# Substitutions in a nanobody directed at an Acidimicrobiales phosphoribosylpyrophosphate synthetase

The nanobody covered a surface of phosphoribosylpyrophosphate synthetase from Acidimicrobiales where a helical stretch lay beside strands and loops. The helical part presented leucine, valine, threonine and aspartate side chains, while the strands contributed hydrophobic residues, an arginine and a glutamate.

Target sequence: MDSPDTVTDAVKLLAAEGYGEDFELVGGVLQWGDRQATCTVGDVQVERLYRFEGPSDPGDEMIVFGLYDPASDTRGTLASGFGPSADPEVLDHLVGLTTRYRPMP

Starting binder sequence: QLQLVESGGGLVQAGGSMRLSCAASGSGDFLWTGWHRQAPGKQRELVAAIIGGIAVYDDSVKGRFTISRDNTKNTVYLQMNSLKVEDTAVYYCARFDSTGSGGELYWGQGTQVTVSS

Predicted complex (target, then binder):
């Protein structure tokens, strides 16, 4: 019921729900654990999704995903810009993630 | 209850051009809108999308396809030039709308594009 108001609040909420790792997307690869752990972004399940307006530009959106990697049984968050300021290659991967979003009951 | 209706598909010879249209039945904010395609025996894949006012393209269509939007008609277009047989697929319009803190994905019914050699 209660939606987080900011990216920071969404990350905290997701961490409390078990999405404890901080994922970073680089070239189609998700990295965590000081880059010691990786997986392919196409192989994760998208269980949570929150959207926010960007802090700098009115039309520059932010998105926060709660992701699950079944191969490593790992949950974490990916926060990214989703608008004109974002890297086009990153946007392509983020569109893919949104099409796989399956809200959990 | 957003509805997306594709039109403009059909048969075209290789090297030809075709323009697809996607009319949306309601106004509203969206995170992205665009086109995917599904060739026989393959998974549905992204072709082109408008995200935050910028166009993103699959590498296989860059330089040949152009996505655009007419806000006054609530319609998204895909201009397809220099068509190849491998562009043959059902083309689907899609939109990811703003809903609450998350979003909602809508698909059209699809329009067949067939490129003959």
């Amino acid at each position: 019921m209660d939606s987080p108001d900011t990216v920071t609040d969404a990350v905290k909420l997701l961490a409390a729900e078990g999405y404890g790792e901080d994922f970073e997307l680089v070239g189609g690869v998700l990295q965590w654990g000081d880059r010691q752990a990786t997986c392919t972004v196409g192989d994760v399940q998208v269980e949570r999704l929150y959207r926010f307006e960007g802090p700098s530009d009115p039309g520059d959106e932010m998105i926060v995903f709660g992701l699950y990697d079944p191969a490593s049984d790992t949950r974490g968050t990916l926060a990214s810009g989703f608008g004109p300021s974002a890297d086009p290659e990153v946007l392509d991967h983020l569109v893919g993630l949104t099409t796989r979003y399956r809200p959990m009951p | 209850q957003l509805q997306l209706v594709e039109s403009g598909g059909g048969l075209v010879q290789a090297g030809g051009s075709m323009r697809l249209s996607c009319a949306a039945s309601g106004s509203g904010d969206f995170l992205w809108t665009g086109w995917h395609r599904q060739a026989p025996g393959k998974q549905r894949e992204l072709v082109a999308a408008i995200i935050g006012g910028i166009a993103v393209y699959d590498d296989s269509v860059k330089g040949r396809f152009t996505i655009s939007r007419d806000n006054t008609k609530n319609t998204v277009y895909l201009q397809m030039n220099s068509l190849k047989v491998e562009d043959t697929a059902v083309y689907y319009c899609a939109r990811f709308d703003s809903t609450g803190s998350g979003g909602e994905l809508y698909w059209g019914q699809g329009t067949q594009v067939t490129v003959s050699s």

All structures and binding outcomes were computed rather than measured. Residues were numbered sequentially along each chain, without an antibody numbering scheme.

In the starting model, binder residues L31 and W32 of CDR1 met target F82, and I51, I54 and V56 of CDR2 gathered around target L91. CDR3 lay along target L49, Y50 and R51 and reached target T98 and T99. Each variant was built on and compared with the best design so far, termed the template.

1. Introduced into the binder, I51N gave a predicted affinity that was severely compromised. In the template, this CDR2 isoleucine rested against target F82, L91 and V95, a hydrophobic patch spanning strand and helix. The variant could not be placed reliably, but a polar amide probably suited that patch poorly. I51 was retained.

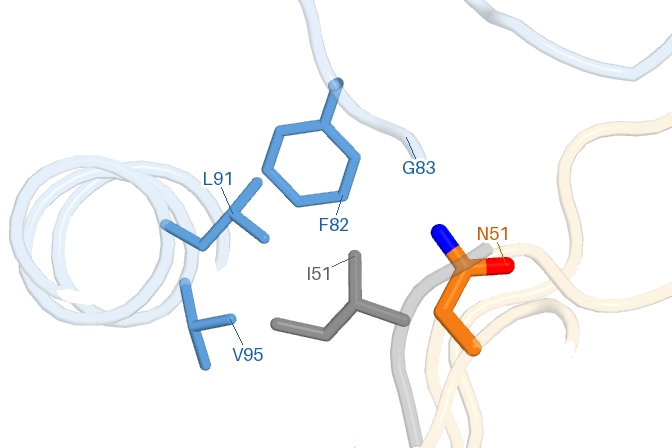
I51N laid onto the template pose near target F82, L91 and V95, with the old side chain in gray, the new one in orange and target residues in blue. Dashes in these pictures mark polar contacts in a single prediction; a bond that most other predictions lack is treated as absent in the text.

2. Carrying L31T+S101R, the binder was predicted to attach far less firmly. Binder L31 had touched target R51 and F82, while S101 had lain against target Y50 and paired backbones with target R51. No dependable pose emerged. Threonine may have offered too little hydrophobic surface, or the new arginine may have been repelled by target R51. These effects could not be separated, and neither substitution was kept.

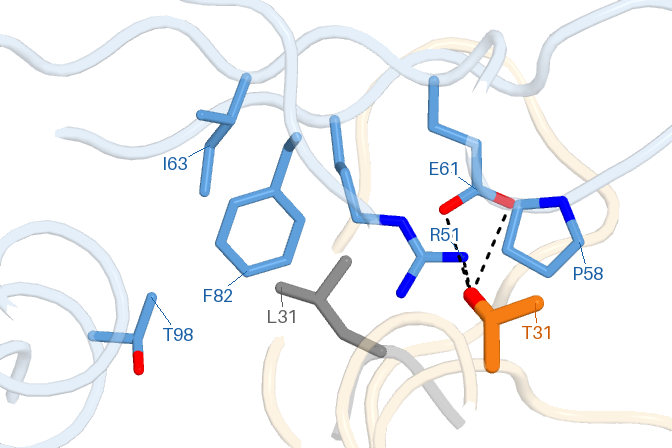
L31T with target R51, E61, I63 and F82.

3. With L31W, the modelled complex seemed much more loosely bound. The leucine that had fitted against target R51 and F82 gave way to a much larger ring system, and the binder's position became uncertain. Since tryptophan is also largely hydrophobic, size or shape was the likelier difficulty. The template was unchanged.

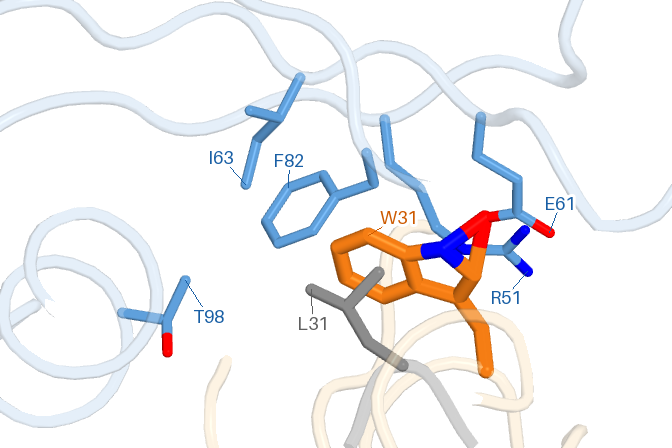
L31W with target R51, E61, I63, F82 and T98.

4. With F96S, the binder held the target far less firmly in the prediction. This CDR3 phenylalanine had bridged target L49 on a strand and target T98 on the helix. Although the variant yielded no trustworthy pose, a small polar serine presumably could not span that gap. F96 stayed.

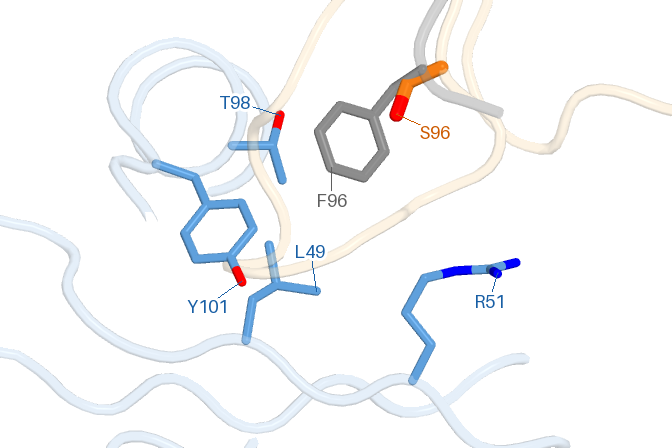
F96S laid onto the template pose near target L49, R51, T98 and Y101.

5. G103W left predicted binding essentially where it was. The CDR3 glycine had only grazed target Y101, whereas tryptophan lay against target L49, R51 and Y101 and hydrogen-bonded to the L49 backbone. Binder D29 also gained a salt bridge to target R51, and L31 reached target I63. However, binder W32 and S101 lost their contacts with target F82 and Y50, respectively. The gains and losses may have cancelled, and glycine was kept.

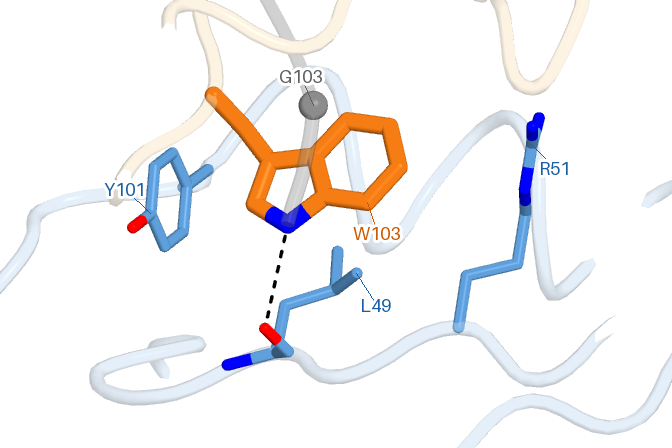
G103W with target L49, R51 and Y101.

6. Introduced into the binder's CDR3, T99V improved the computed affinity. Both threonine and valine made only marginal contact with target R51, and binder I54 lost its contact with target L91, so the contacts did not explain the gain. Exchanging a hydroxyl for a methyl group may have influenced the loop's own conformation. This variant became the template.

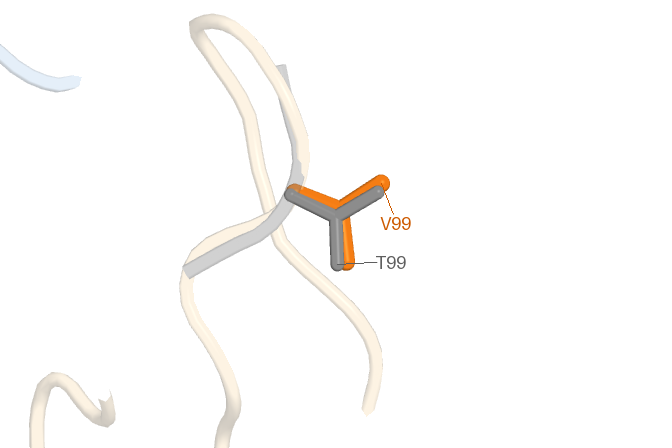
T99V in the binder, with no target residue near enough to be drawn.

7. Carrying G102L+G103Q, the binder was expected to attach much less firmly. The backbone of binder G102 had hydrogen-bonded to target R51, and G103 had brushed target L49 and Y101. The variant had no reliable placement. Glycine permits tight turns and close approaches, so larger residues may have distorted CDR3, although neither substitution could be blamed individually. Both glycines remained.

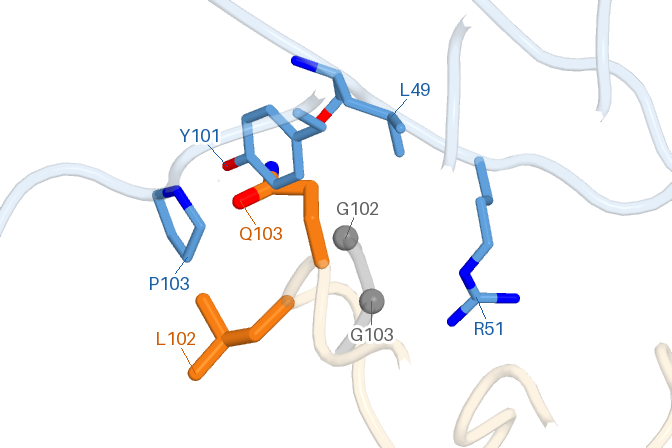
G102L+G103Q laid onto the template pose near target L49, R51 and Y101.

8. With L31F+G102E, the predicted complex seemed far more loosely bound. Binder L31 had contacted target E61 and F82 in this template, and phenylalanine added target R51 and I63. At binder position 102, the backbone hydrogen bond to target R51 was replaced by a hydrogen bond to target Y101. Loss of that backbone bond or crowding by the ring could have been responsible. Despite its broader contacts, the variant was set aside.

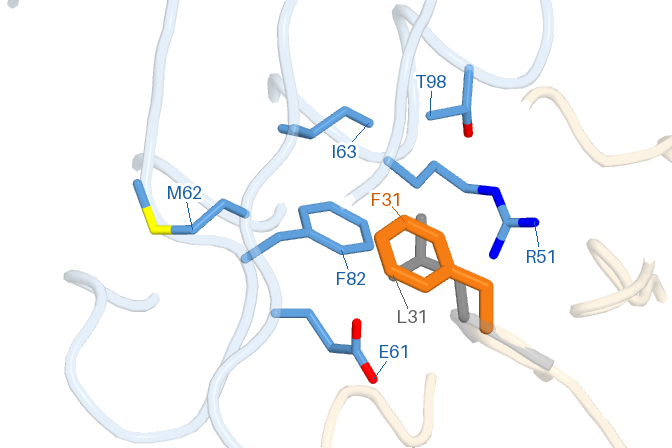
L31F with target R51, E61, I63 and F82.

9. With V56I, the binder held the target more firmly in the model. The CDR2 valine had touched target L91, and isoleucine preserved that contact while reaching target P88. One additional carbon appeared to extend the nonpolar fit along the helical surface. V56I joined T99V in the template.

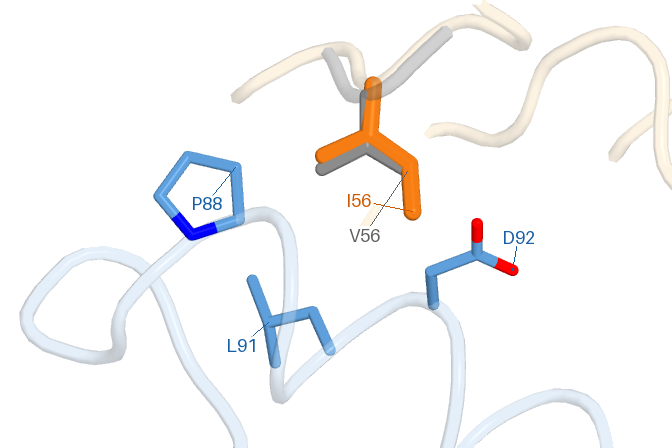
V56I with target P88, L91 and D92.

10. I54V+S98D impaired predicted binding. Valine kept the contact of binder I54 with target P84 and added target G83 and L91. Aspartate, despite its complementary charge, scarcely met target R51, to which binder S98 had hydrogen-bonded. Binder G100 and S101 also lost their backbone hydrogen bonds to that arginine, although F30 gained one, and binder W32 left target F82. A disturbed CDR3 was a plausible but unisolated cause, and the template stood.

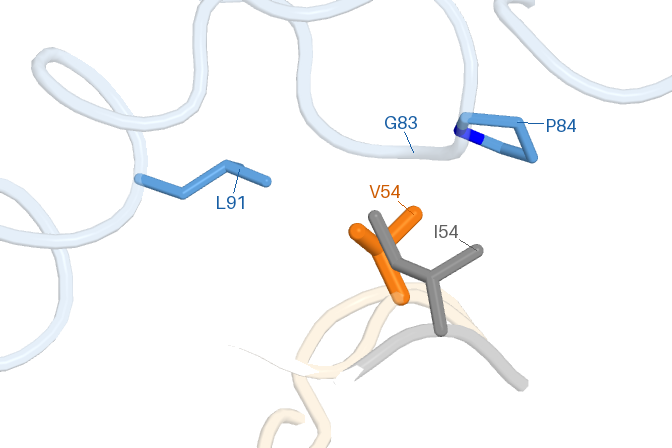
I54V with target G83, P84 and L91.

11. Introduced into the binder, F96H greatly compromised the predicted affinity. Phenylalanine had lain against target L49, T98 and Y101 in this template, and the variant could not be positioned with confidence. Histidine retained a flat ring but was smaller and more polar, which suggested that a ring alone did not satisfy this site. F96 was again retained.

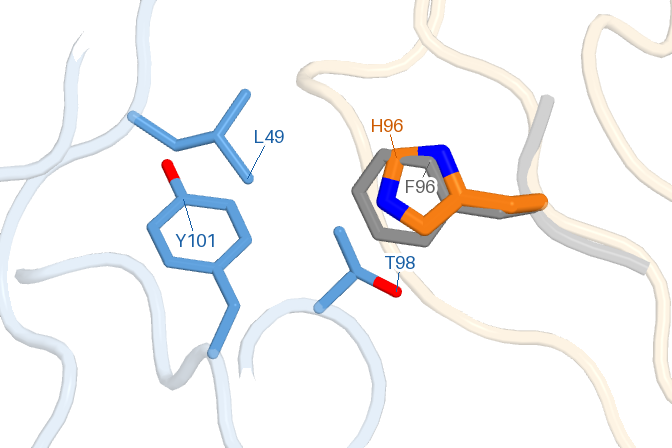
F96H laid onto the template pose near target L49, T98 and Y101.

12. Carrying S101T, the binder was predicted to attach with about equal firmness. Threonine lost the serine's hydrogen bond to target S3 but preserved the backbone pairing with target R51. The main-chain interaction therefore seemed the more relevant of the two. The template kept serine.

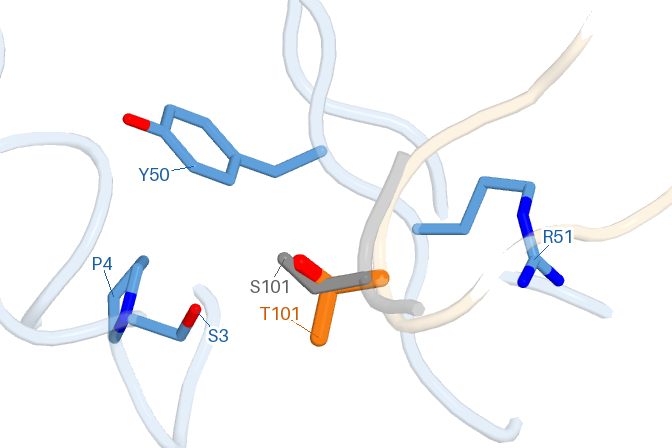
S101T with target S3, P4, Y50 and R51.

13. With G102P, the computed complex seemed more loosely bound. Proline maintained the backbone hydrogen bond to target R51 and added contacts with target L49 and Y101, while CDR2 gained contacts with target L91 and D92. However, binder F96 parted from target L49, W32 parted from target F82, and S98 now bonded to target R51 through its backbone instead. The rigid ring may have shifted the binder's aromatic residues away from their partners. Glycine was kept.

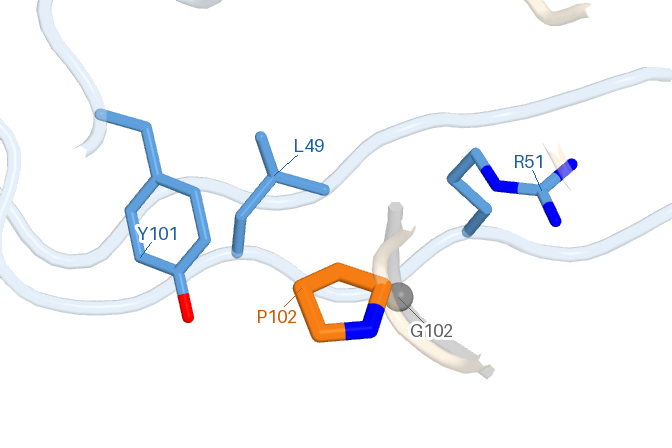
G102P with target L49, R51 and Y101.

14. With I54L+S98E, the binder was predicted to hold the target more firmly. Leucine touched target P84, as isoleucine had. Glutamate replaced the serine's hydrogen bond with a salt bridge to target R51 and also lay against that residue, although it approached the like charge of target E61. The ion pair offered the more visible explanation, but a contribution from leucine could not be excluded. Both substitutions entered the template.

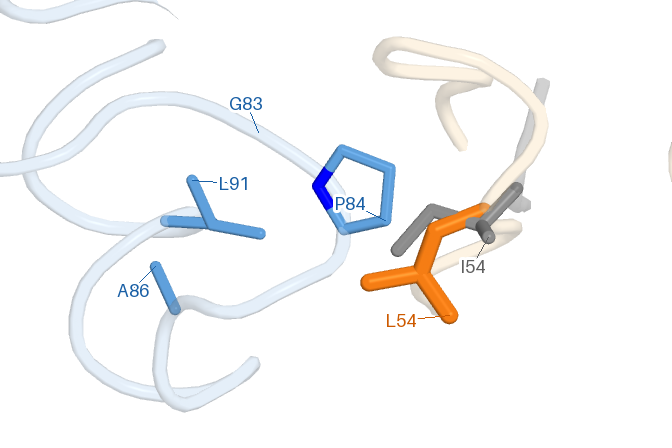
I54L with target G83, P84, A86 and L91.

15. F96E+G103V sharply impaired predicted binding. Binder F96 had rested on target L49 and T98, and G103 had made only glancing contact with target L49 and Y101. No credible pose was obtained. Given the earlier losses at position 96 and the tolerance of tryptophan at 103, a charge in place of the phenyl ring was the likelier cause, though it was not tested alone. Neither substitution was adopted.

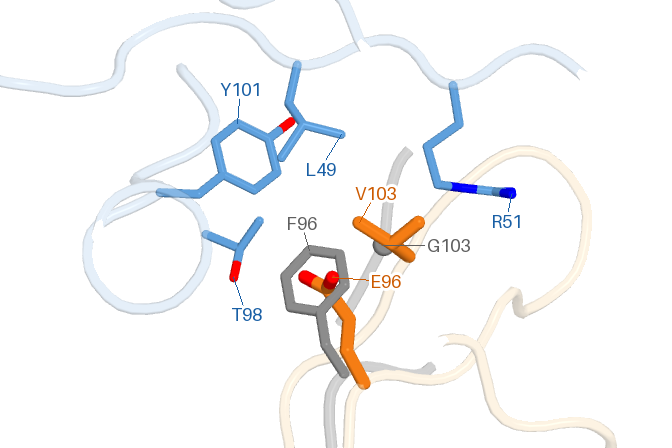
F96E+G103V laid onto the template pose near target L49, R51, T98 and Y101.

16. Introduced into the current template, F96S again severely compromised the computed affinity. The ring that joined target L49 and T98 was removed, and the binder's placement was once more uncertain. The substitutions accumulated elsewhere evidently could not compensate, and the template was unchanged.

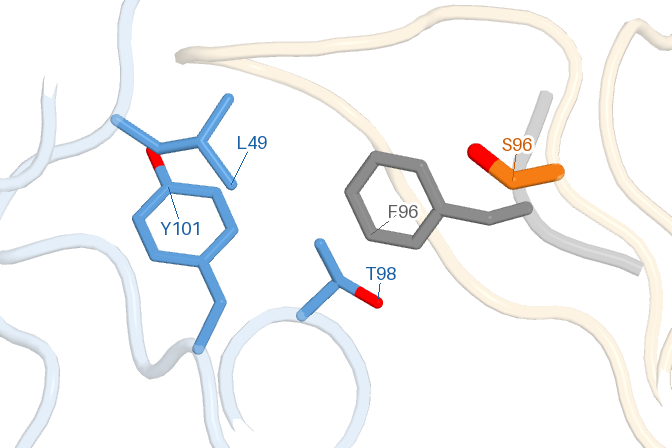
F96S laid onto the template pose near target L49, T98 and Y101.

17. Carrying E98D, the binder was expected to attach less firmly. Like glutamate, aspartate lay against target R51, formed a salt bridge with it and sat near target E61, while binder S101 gained a contact with target Y50. The contacts thus did not account for the loss. The longer glutamate may have met the arginine with better geometry, and it was retained.

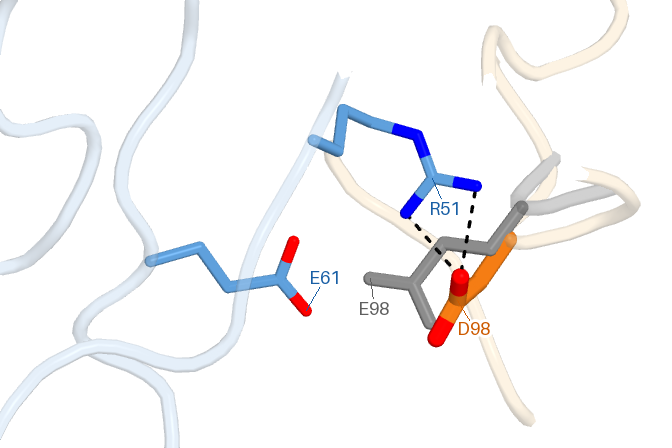
E98D with target R51 and E61.

The best design overall was variant 14, which carried I54L+V56I+S98E+T99V. Its interface was modelled with confidence, and its predicted binding was far better than that of the starting design.

Final binder sequence: QLQLVESGGGLVQAGGSMRLSCAASGSGDFLWTGWHRQAPGKQRELVAAIIGGLAIYDDSVKGRFTISRDNTKNTVYLQMNSLKVEDTAVYYCARFDEVGSGGELYWGQGTQVTVSS

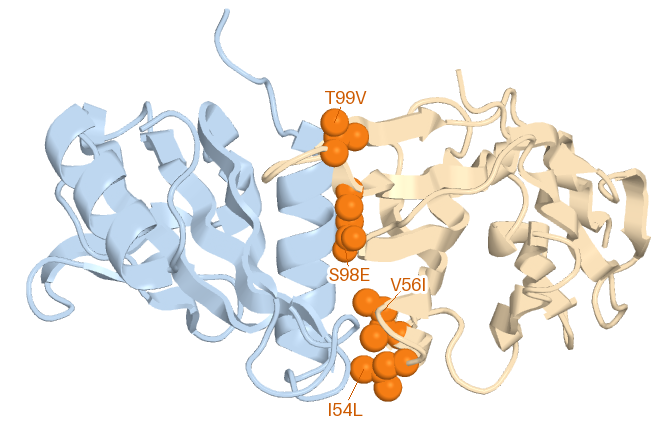
The final complex, with the target in pale blue, the binder in pale orange and the side chains of I54L+V56I+S98E+T99V as orange spheres.

Taken together, the predictions favored well-fitted hydrophobic side chains at the core of the interface: binder F96 against target L49 and T98, binder I51 against target F82 and L91, and binder L31 against target F82. Isoleucine was preferred to valine at binder position 56, where it reached target P88. Binder W32, L46 and L105 also covered the helical surface, but they were never varied.

Around target R51, the predictions favored a CDR3 that offered backbone hydrogen bonds from positions 100 to 102, with glycine at 102 and glutamate rather than aspartate at 98. Valine was preferred to threonine at binder position 99 for reasons the contacts did not reveal, and L54 was favored only in combination with E98. Threonine at binder position 101 and tryptophan at 103 were tolerated without benefit. The models argued against polar replacements at binder positions 51 and 96, tryptophan at 31 and proline at 102. They also gave no advantage to variants that added contacts while drawing binder W32 away from target F82.